# Side-chain requirements of a minibinder for limonene-1,2-epoxide hydrolase

The target is limonene-1,2-epoxide hydrolase from Polymorphobacter fuscus.

Target sequence: MESPVTPLAIVTDFCAAWDRLDWDAIHAHLAENLLYHNVPMAPVAGLAAFKAFYAAFPVTEAAFEIHHIAANGPVVMTERTDRFRLGETTIVIRVMGVFEIGNGKIAVWRDYFDLAEFSRQMPTELA

Starting minibinder sequence: MSEKERLLKQFKEIMSQFPGVSKKFKLKSLNNFFRKNGLEPVDESVDVSGMTFEEIVEWYAKQ

Computed backbone of the complex, before any changes:
């Protein structure tokens, strides 16, 4: 009999999978009916749509630095600094995230962040 | 609508949420998107300097 995996451990392991950019592990933590919501943007419904989203943004490196984490039952909240490498560009995003765990998987992932701060870091024609 | 046309529509919908990113970045993103969906990427050495992103997508759809 294996010990139960806690919601806090699921989210911690998920963030570690991003640190390794281990797509198989990242996808394995996510529910088929995932709701992925970067709150300043449109939500992404379903694991297939999540995969399509990241196919359009080819991340080559990532780091999810957890500053604080807390769980309330199946809900996990994180304060993070997320770093992404997109080709030659590095994006650094300060994020408050909410994760809802169901059946041992992330069913909802909402990230709250400053859209203008994010947008200024993306490559532009004038940069 | 062909599968290529459907994929291009999906890609454009995703990218519409990120206004202001460069044409160079959008092309790299399009090529990665196509590779992951089993389509041949656009050769990045092709000179598209005089074309808008929409013109590049339409050109690619005809290849």
């Amino acid at each position: 009999m294996e010990s139960p995996v806690t919601p806090l451990a699921i989210v911690t392991d998920f963030c570690a999978a991003w640190d390794r950019l281990d797509w198989d592990a990242i996808h394995a933590h996510l529910a088929e009916n995932l709701l992925y919501h970067n709150v300043p943007m449109a939500p992404v419904a379903g694991l297939a749509a999540f995969k399509a989203f990241y196919a359009a943004f080819p991340v080559t490196e990532a780091a999810f630095e957890i500053h604080h984490i807390a769980a309330n039952g199946p809900v996990v909240m994180t304060e993070r600094t997320d770093r992404f490498r997109l080709g030659e560009t590095t994006i650094v995003i300060r994020v408050m995230g909410v994760f809802e765990i169901g059946n041992g998987k992330i069913a909802v992932w909402r990230d709250y962040f400053d859209l203008a701060e994010f947008s200024r870091q993306m490559p532009t024609e004038l940069a | 609508m062909s599968e290529k046309e459907r994929l291009l529509k999906q890609f454009k919908e995703i990218m519409s949420q990120f206004p202001g990113v460069s044409k160079k970045f959008k092309l790299k993103s399009l090529n990665n998107f196509f590779r992951k969906n089993g389509l041949e990427p656009v050769d990045e050495s092709v000179d598209v300097s005089g074309m808008t992103f929409e013109e590049i997508v339409e050109w690619y759809a005809k290849q």

Every structure described here, like every gain, loss or neutral effect, is a computational estimate and not a measurement.

## The binder loop and the adjoining helix

The G20T/K36V mutant is predicted to bind the target less strongly than the parent sequence, here the starting design. In the parent, binder G20 lies in a loop that grazes target P123, T124 and E125, while K36 in the second helix rests on target A55. The mutant cannot be placed reliably on the target. Both new residues are β-branched, which may restrict the loop and suit the helix poorly.

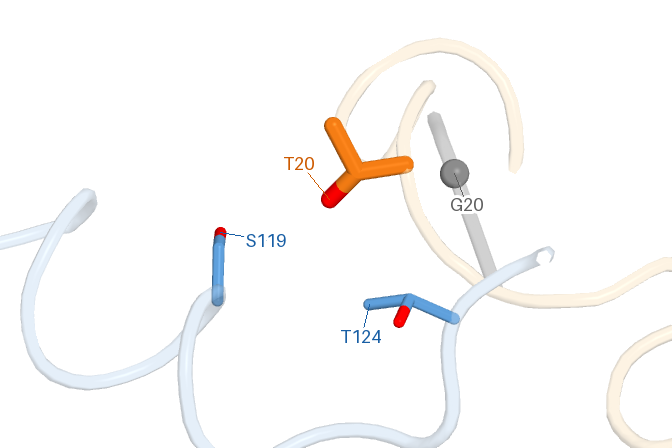
G20T beside target S119 and T124, with the old side chain in gray, the new one in orange and target residues in blue. Throughout, dashed lines are the polar contacts of just the one model drawn; the description keeps to bonds found in a majority of the models.

When V21I/N32H is assessed, the modelled binder underperforms the parent sequence. Before the edits, binder V21 lies against target M122, and binder N32 hydrogen-bonds to the backbone of target A55 while touching P58. Isoleucine remains hydrophobic and histidine can still hydrogen-bond, but without a dependable model of the new complex, the contacts offer no explanation.

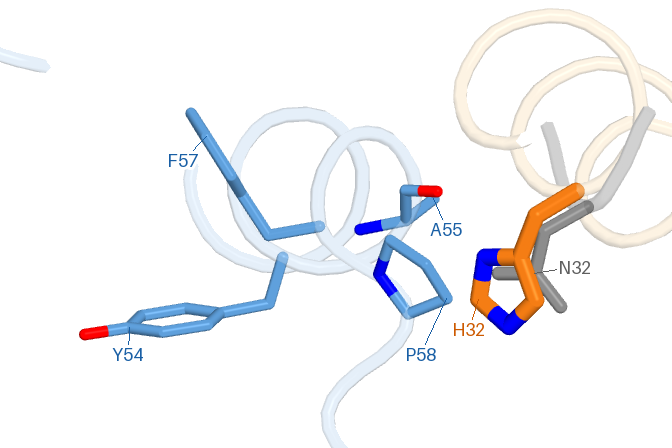
N32H with target Y54, A55, F57 and P58.

As a result of S22D/K23H/N32H, predicted affinity toward the target is lost. Binder S22 and K23 ordinarily use their backbones to hydrogen-bond with target P123 and E125, respectively. Such bonds could survive a change of side chain, but the mutant's position is too uncertain to tell. Adding aspartate and removing lysine makes this segment more negative, which may be unfavorable beside the acidic target E125.

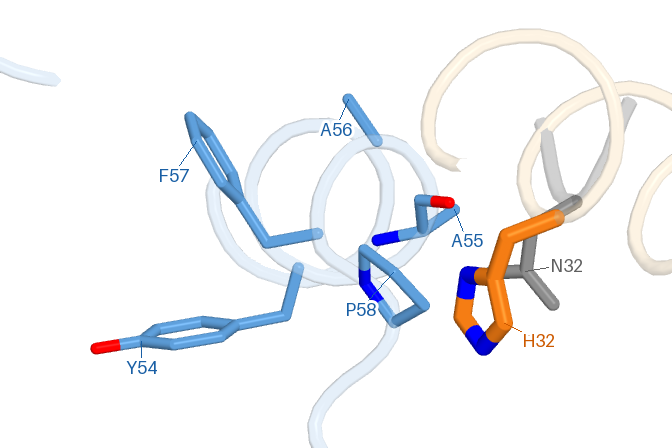
N32H beside the target segment from Y54 to P58.

The predicted affinity of the F18L/G20V/F25L mutant, compared with that of the parent sequence, is far lower. Binder F18 normally sits among target M41, F53, F57 and F118, and binder F25 against target F57, L86, M122 and P123. No clear binding mode remains. The smaller, nonplanar leucines may fill these hydrophobic sites poorly, although valine in place of the loop glycine could also contribute.

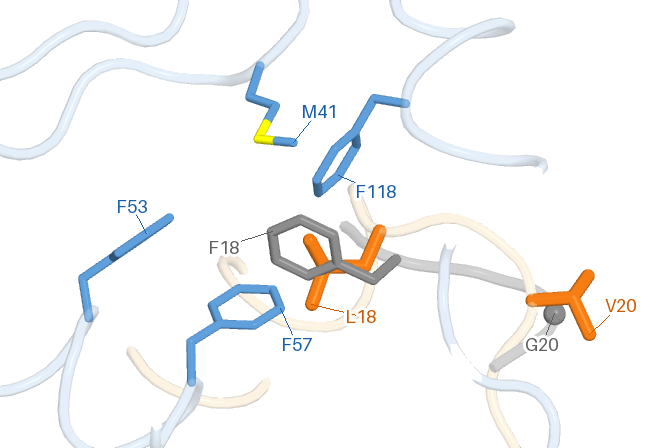
F18L and G20V with target M41, F53, F57 and F118.

It seems from the prediction that the S22D mutant binds less strongly than the parent sequence. The binder's serine shares a backbone hydrogen bond with target P123 and lies against T124 and E125. Where the aspartate would sit is unresolved, but repulsion from target E125 is a plausible cost in this sequence background.

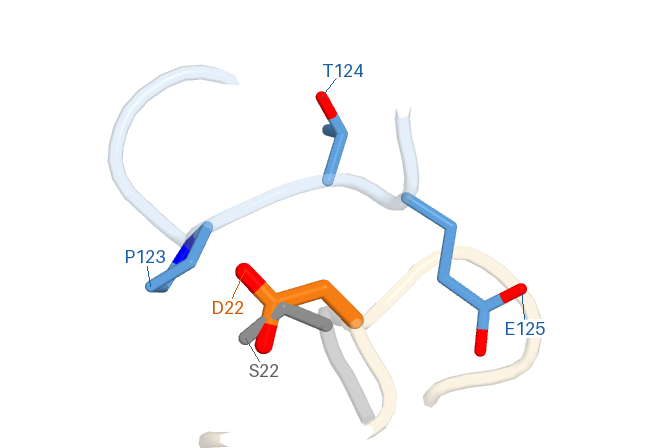
S22D with target P123, T124 and E125.

On assessment of V21L/S22D/N32H, the binder is predicted to outperform the parent sequence, and all three edits are carried forward. Binder L21 reaches target P123 as well as M122, and binder H32 keeps the hydrogen bond to target A55 while also packing against it. Binder D22 retains the backbone bond to target P123, though its charge lies close to E125. Elsewhere, binder G20 gains a backbone hydrogen bond with target E125, M15 meets target A56, and F25 loses target M122.

S22D is unfavorable alone, and N32H appears in earlier unfavorable mutants, so the edits seem to depend on their context. Together they may seat the loop well enough to offset the charge repulsion.

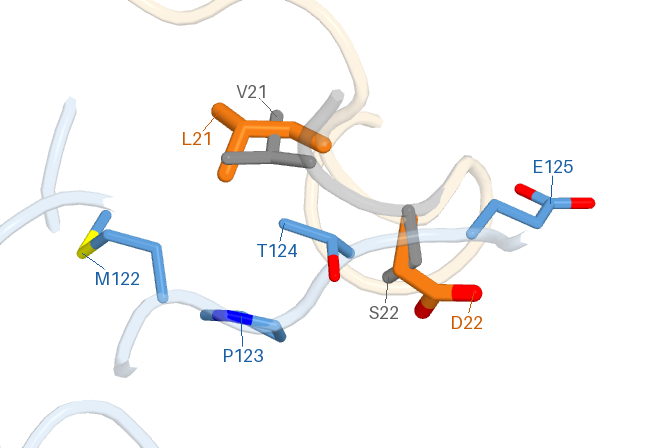
S22D and V21L with target M122, P123, T124 and E125.

## The binder scaffold and the hydrophobic face

With F34M/E54D, computed affinity toward the target is gained, and this mutant becomes the parent sequence. These binder positions, in the second and third helices, make no lasting target contact before or after the edits. At the interface, binder D22 now packs against target E125 without the close approach of like charges, and binder F25 gives up a contact with target P58. The scaffold may present the loop differently, but no direct contact explains the gain, and neither edit can be credited alone.

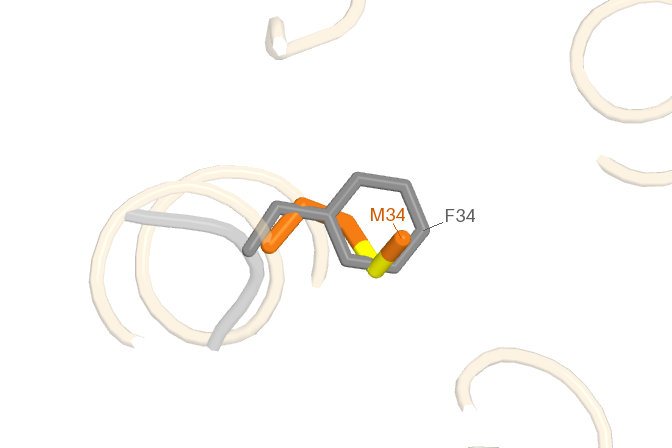
F34M, with no target residue near enough to be drawn.

Seemingly, the modelled affinity of the I14F/M15K/F25M mutant is far lower than that of the parent sequence. In the binder's first helix, I14 covers target A52, F53 and A56, and M15 covers target A56 and F57. Binder F25 also meets target F57. The mutant has no well-defined placement. Crowding at position 14, a charge against a nonpolar surface at 15 and loss of the ring at 25 are all possible causes.

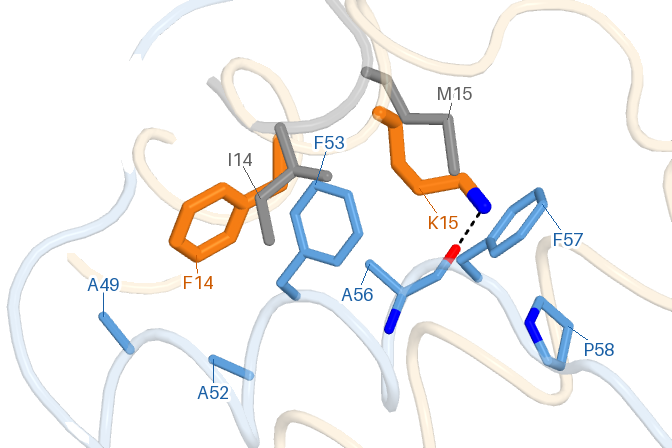
I14F and M15K with target A52, F53, A56 and F57.

The F18Q/F33Y mutant is expected to bind much less strongly than the parent sequence. Binder F18 occupies the target's aromatic cluster, whereas binder F33 lies across target A52, A55 and A56. The new contacts cannot be determined. Glutamine is the more drastic change, since burying its polar amide among hydrophobic groups would sacrifice hydrogen bonds to water, while tyrosine preserves the ring.

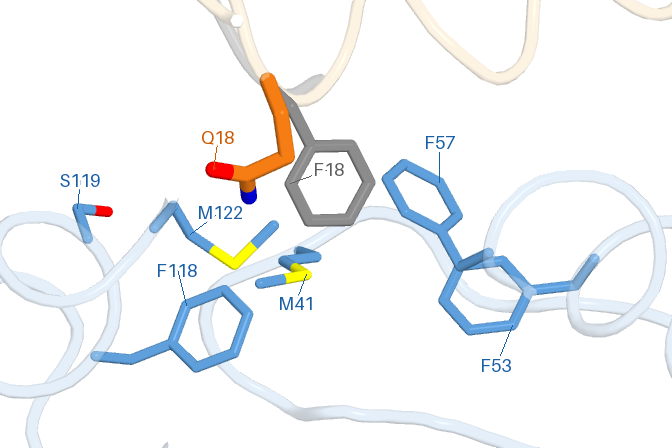
F18Q with target M41, F53, F57 and F118.

When the reversion L21V is assessed, the modelled binder performs like the parent sequence, which keeps L21. Valine still touches target M122 but no longer reaches P123. Meanwhile, binder I14 gains target F57 and binder M15 loses target A56. Leucine's extra reach thus appears dispensable in this background, even though it is part of an earlier favorable combination.

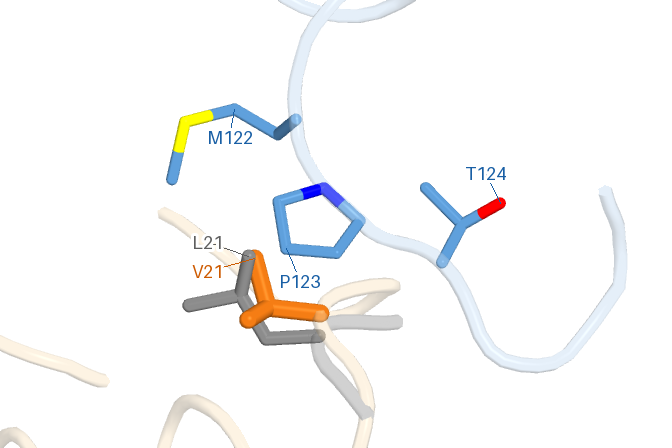
L21V with target M122, P123 and T124.

As a result of F11Y/F18L, much of the predicted affinity is lost. Binder F11 normally rests on target A56, so the edits add a hydroxyl near a nonpolar contact while removing the ring of binder F18 from the aromatic cluster. The calculation finds no convincing arrangement for the complex. F18L recurs from an earlier large loss, but a contribution from F11Y cannot be excluded.

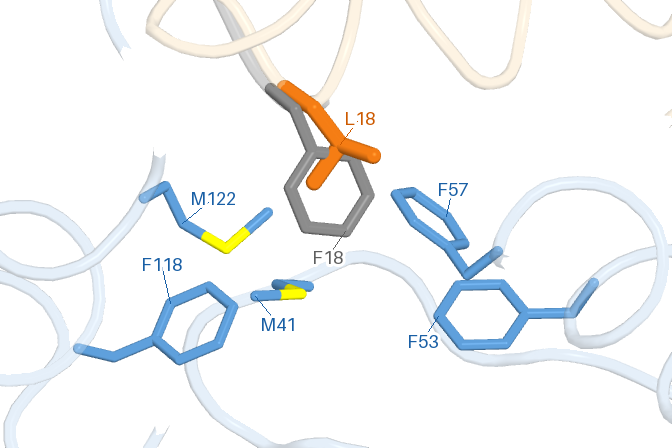
F18L, with the mutant laid onto the earlier design's pose, beside target M41, F53, F57, F118 and M122.

The computed affinity of the F18L/K23M mutant, compared with that of the parent sequence, is much lower. Here the new contacts can be examined: binder L18 still meets target M41, F57 and F118, but not F53. Binder M23 only brushes target E125, without the backbone hydrogen bond made by K23. Binder M15 and L21 also lose target A56 and P123, respectively, although I14 gains target F57. This suggests that leucine underfills the aromatic site while the loop loosens, though the two edits cannot be separated.

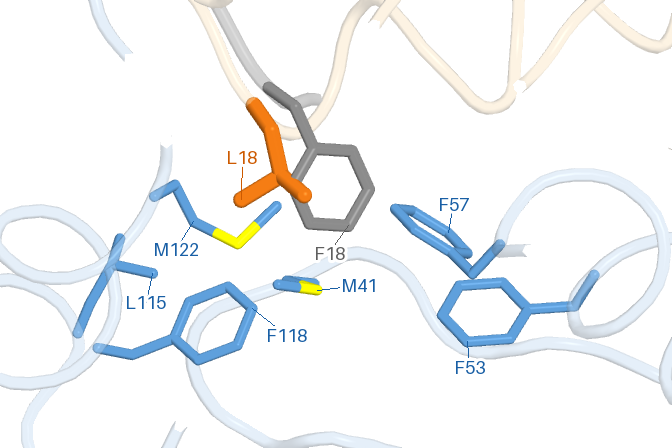
F18L with target M41, F53, F57, L115, F118 and M122.

It seems from the model that the M15W mutant binds far less strongly than the parent sequence. The binder's slender, flexible methionine fits against target A56 and F57, whereas tryptophan leaves the binding geometry undefined. Its rigid indole is probably too bulky for this space, which implies that hydrophobicity alone is insufficient.

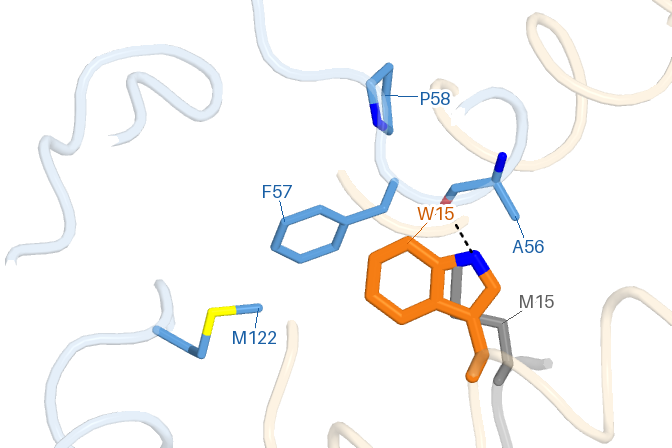
M15W with target A56, F57, P58 and M122.

## The target's alanine patch and nearby loops

On assessment of the reversion H32N, the binder is predicted to perform like the parent sequence, and H32 is retained. Asparagine preserves the hydrogen bond to the target A55 backbone and the contact with P58, but no longer packs against A55. Binder I14 gains target F57. Either side chain appears adequate to engage the target backbone here.

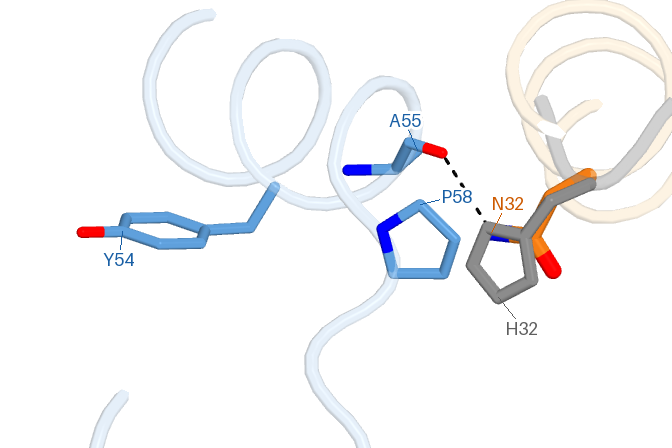
H32N with target Y54, A55 and P58.

With F18I/D22L, predicted affinity falls steeply. The edits replace the binder ring that meets target F53, F57 and F118 with a β-branched side chain, and put leucine where binder D22 adjoins target P123 and E125. No trustworthy complex emerges. Any benefit from removing the negative charge seems to be outweighed, plausibly by a poor fit at binder position 18.

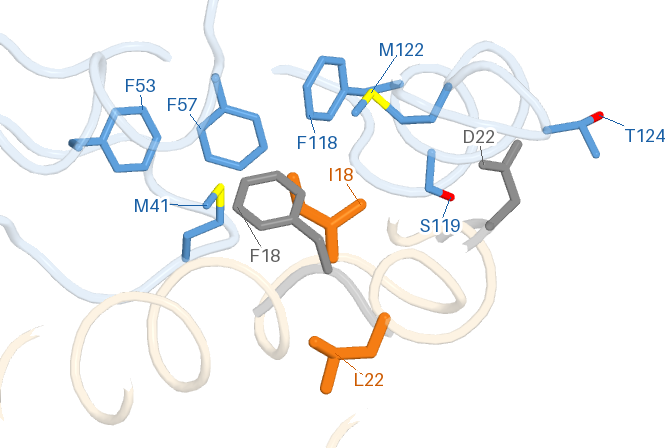
F18I and D22L with target M41, F53, F57, F118, M122 and T124.

Seemingly, the computed affinity of the F33Y mutant is about the same as that of the parent sequence, which keeps F33. Tyrosine covers target A52, A55 and A56 just as phenylalanine does, and these small side chains probably offer a shallow surface that suits either ring. This tolerance points to F18Q as the main cause of the loss in F18Q/F33Y.

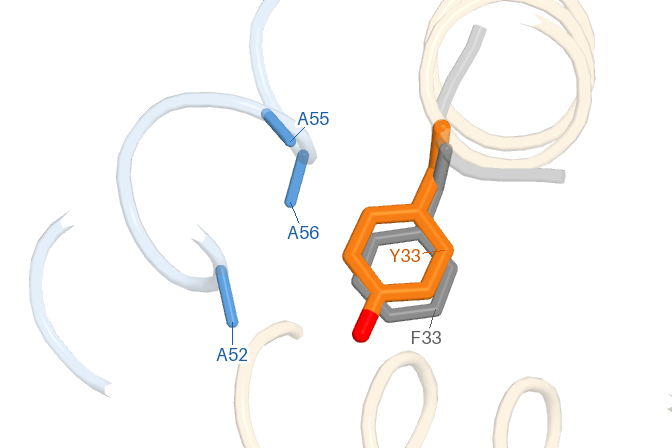
F33Y with target A52, A55 and A56.

The F18A/S29N/F33S mutant is predicted to bind far less strongly than the parent sequence. It strips the binder's rings from both the aromatic cluster and the alanine patch, and enlarges binder S29, which hydrogen-bonds to the backbone of target A56. Its orientation on the target is uncertain. Lost hydrophobic packing is a likely cause, and the separate effect of S29N remains unknown.

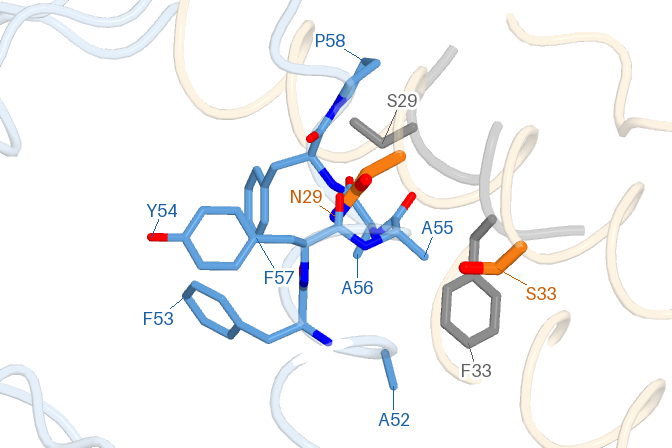
S29N and F33S, with the mutant laid onto the earlier design's pose, beside target residues A52 to P58.

When F11K/G20S is assessed, the modelled binder underperforms the parent sequence by a wide margin. In the parent, binder F11 covers target A56 and binder G20 shares a backbone hydrogen bond with target E125. Neither contact can be followed in the poorly defined mutant complex. Lysine may be ill suited to the nonpolar site, and serine may disfavor a loop conformation available to glycine.

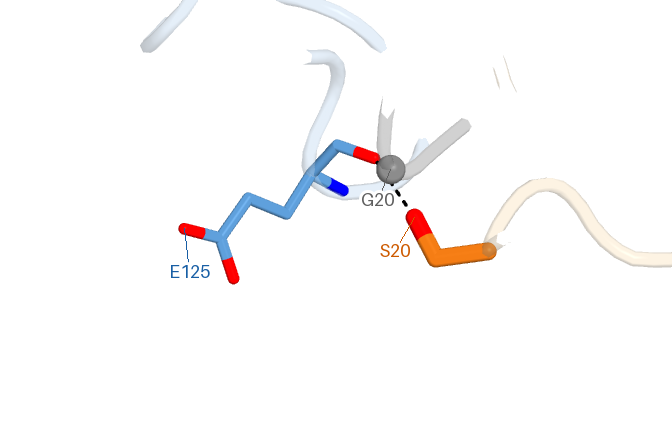
G20S with target E125.

As a result of K28E, predicted affinity toward the target is gained, and the edit is kept. Binder K28, in the second helix, has no persistent target contact, and the glutamate only grazes target G87. So slight a contact does not explain the gain. Reversing the charge may instead alter longer-range electrostatics or the stability of the helix.

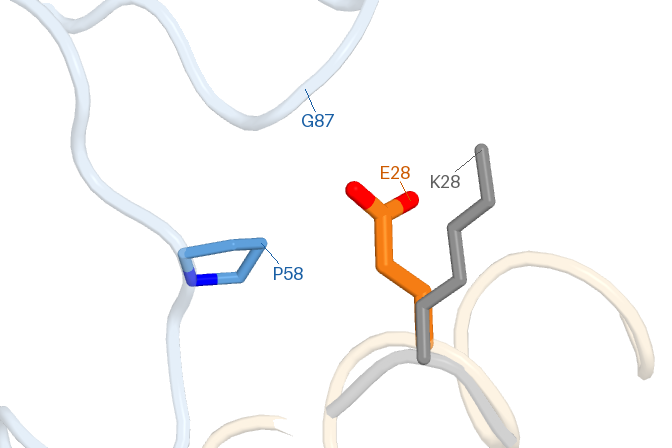
K28E with target P58 and G87.

## Requirements of the interface

The best design overall carries V21L/S22D/K28E/N32H/F34M/E54D and is predicted to bind far better than the starting design.

Final sequence: MSEKERLLKQFKEIMSQFPGLDKKFKLESLNHFMRKNGLEPVDESVDVSGMTFDEIVEWYAKQ

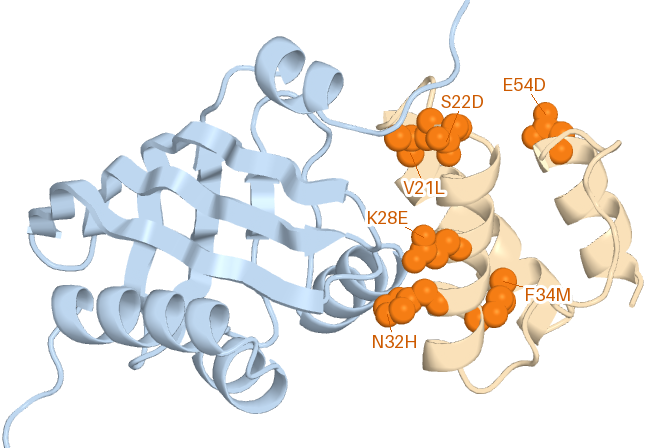
The whole final complex, with the target in pale blue, the binder in pale orange and side chains that differ from the start as orange spheres.

The predictions favor a binder that preserves a closely fitted hydrophobic face. At its center, binder F18 meets target M41, F53, F57 and F118. Every mutant that replaces this ring fares far worse, although each also carries other edits. Around it, binder F11, I14 and M15 cover the target surface from A52 to F57, and F25 bridges target F57, L86, M122 and P123. Binder position 15 favors methionine over tryptophan, while position 33 accepts phenylalanine or tyrosine over the target's alanines.

At the edges, the favored designs hydrogen-bond to the target backbone, with binder Q17 engaging target A42, S29 engaging target A56, and histidine or asparagine at 32 engaging target A55. The binder's own backbone at G20, D22 and K23 holds target P123 and E125, with leucine or valine at 21 against target M122. Binder D22 is unfavorable when introduced alone and is best kept with its accompanying edits. Outside the main contacts, the predictions favor binder E28 and the M34 and D54 pair.

The predictions argue against shrinking the central aromatic side chains and against placing extra bulk or charge on the hydrophobic face. Replacing binder G20 or K23 is also best avoided, although that evidence comes only from combined edits.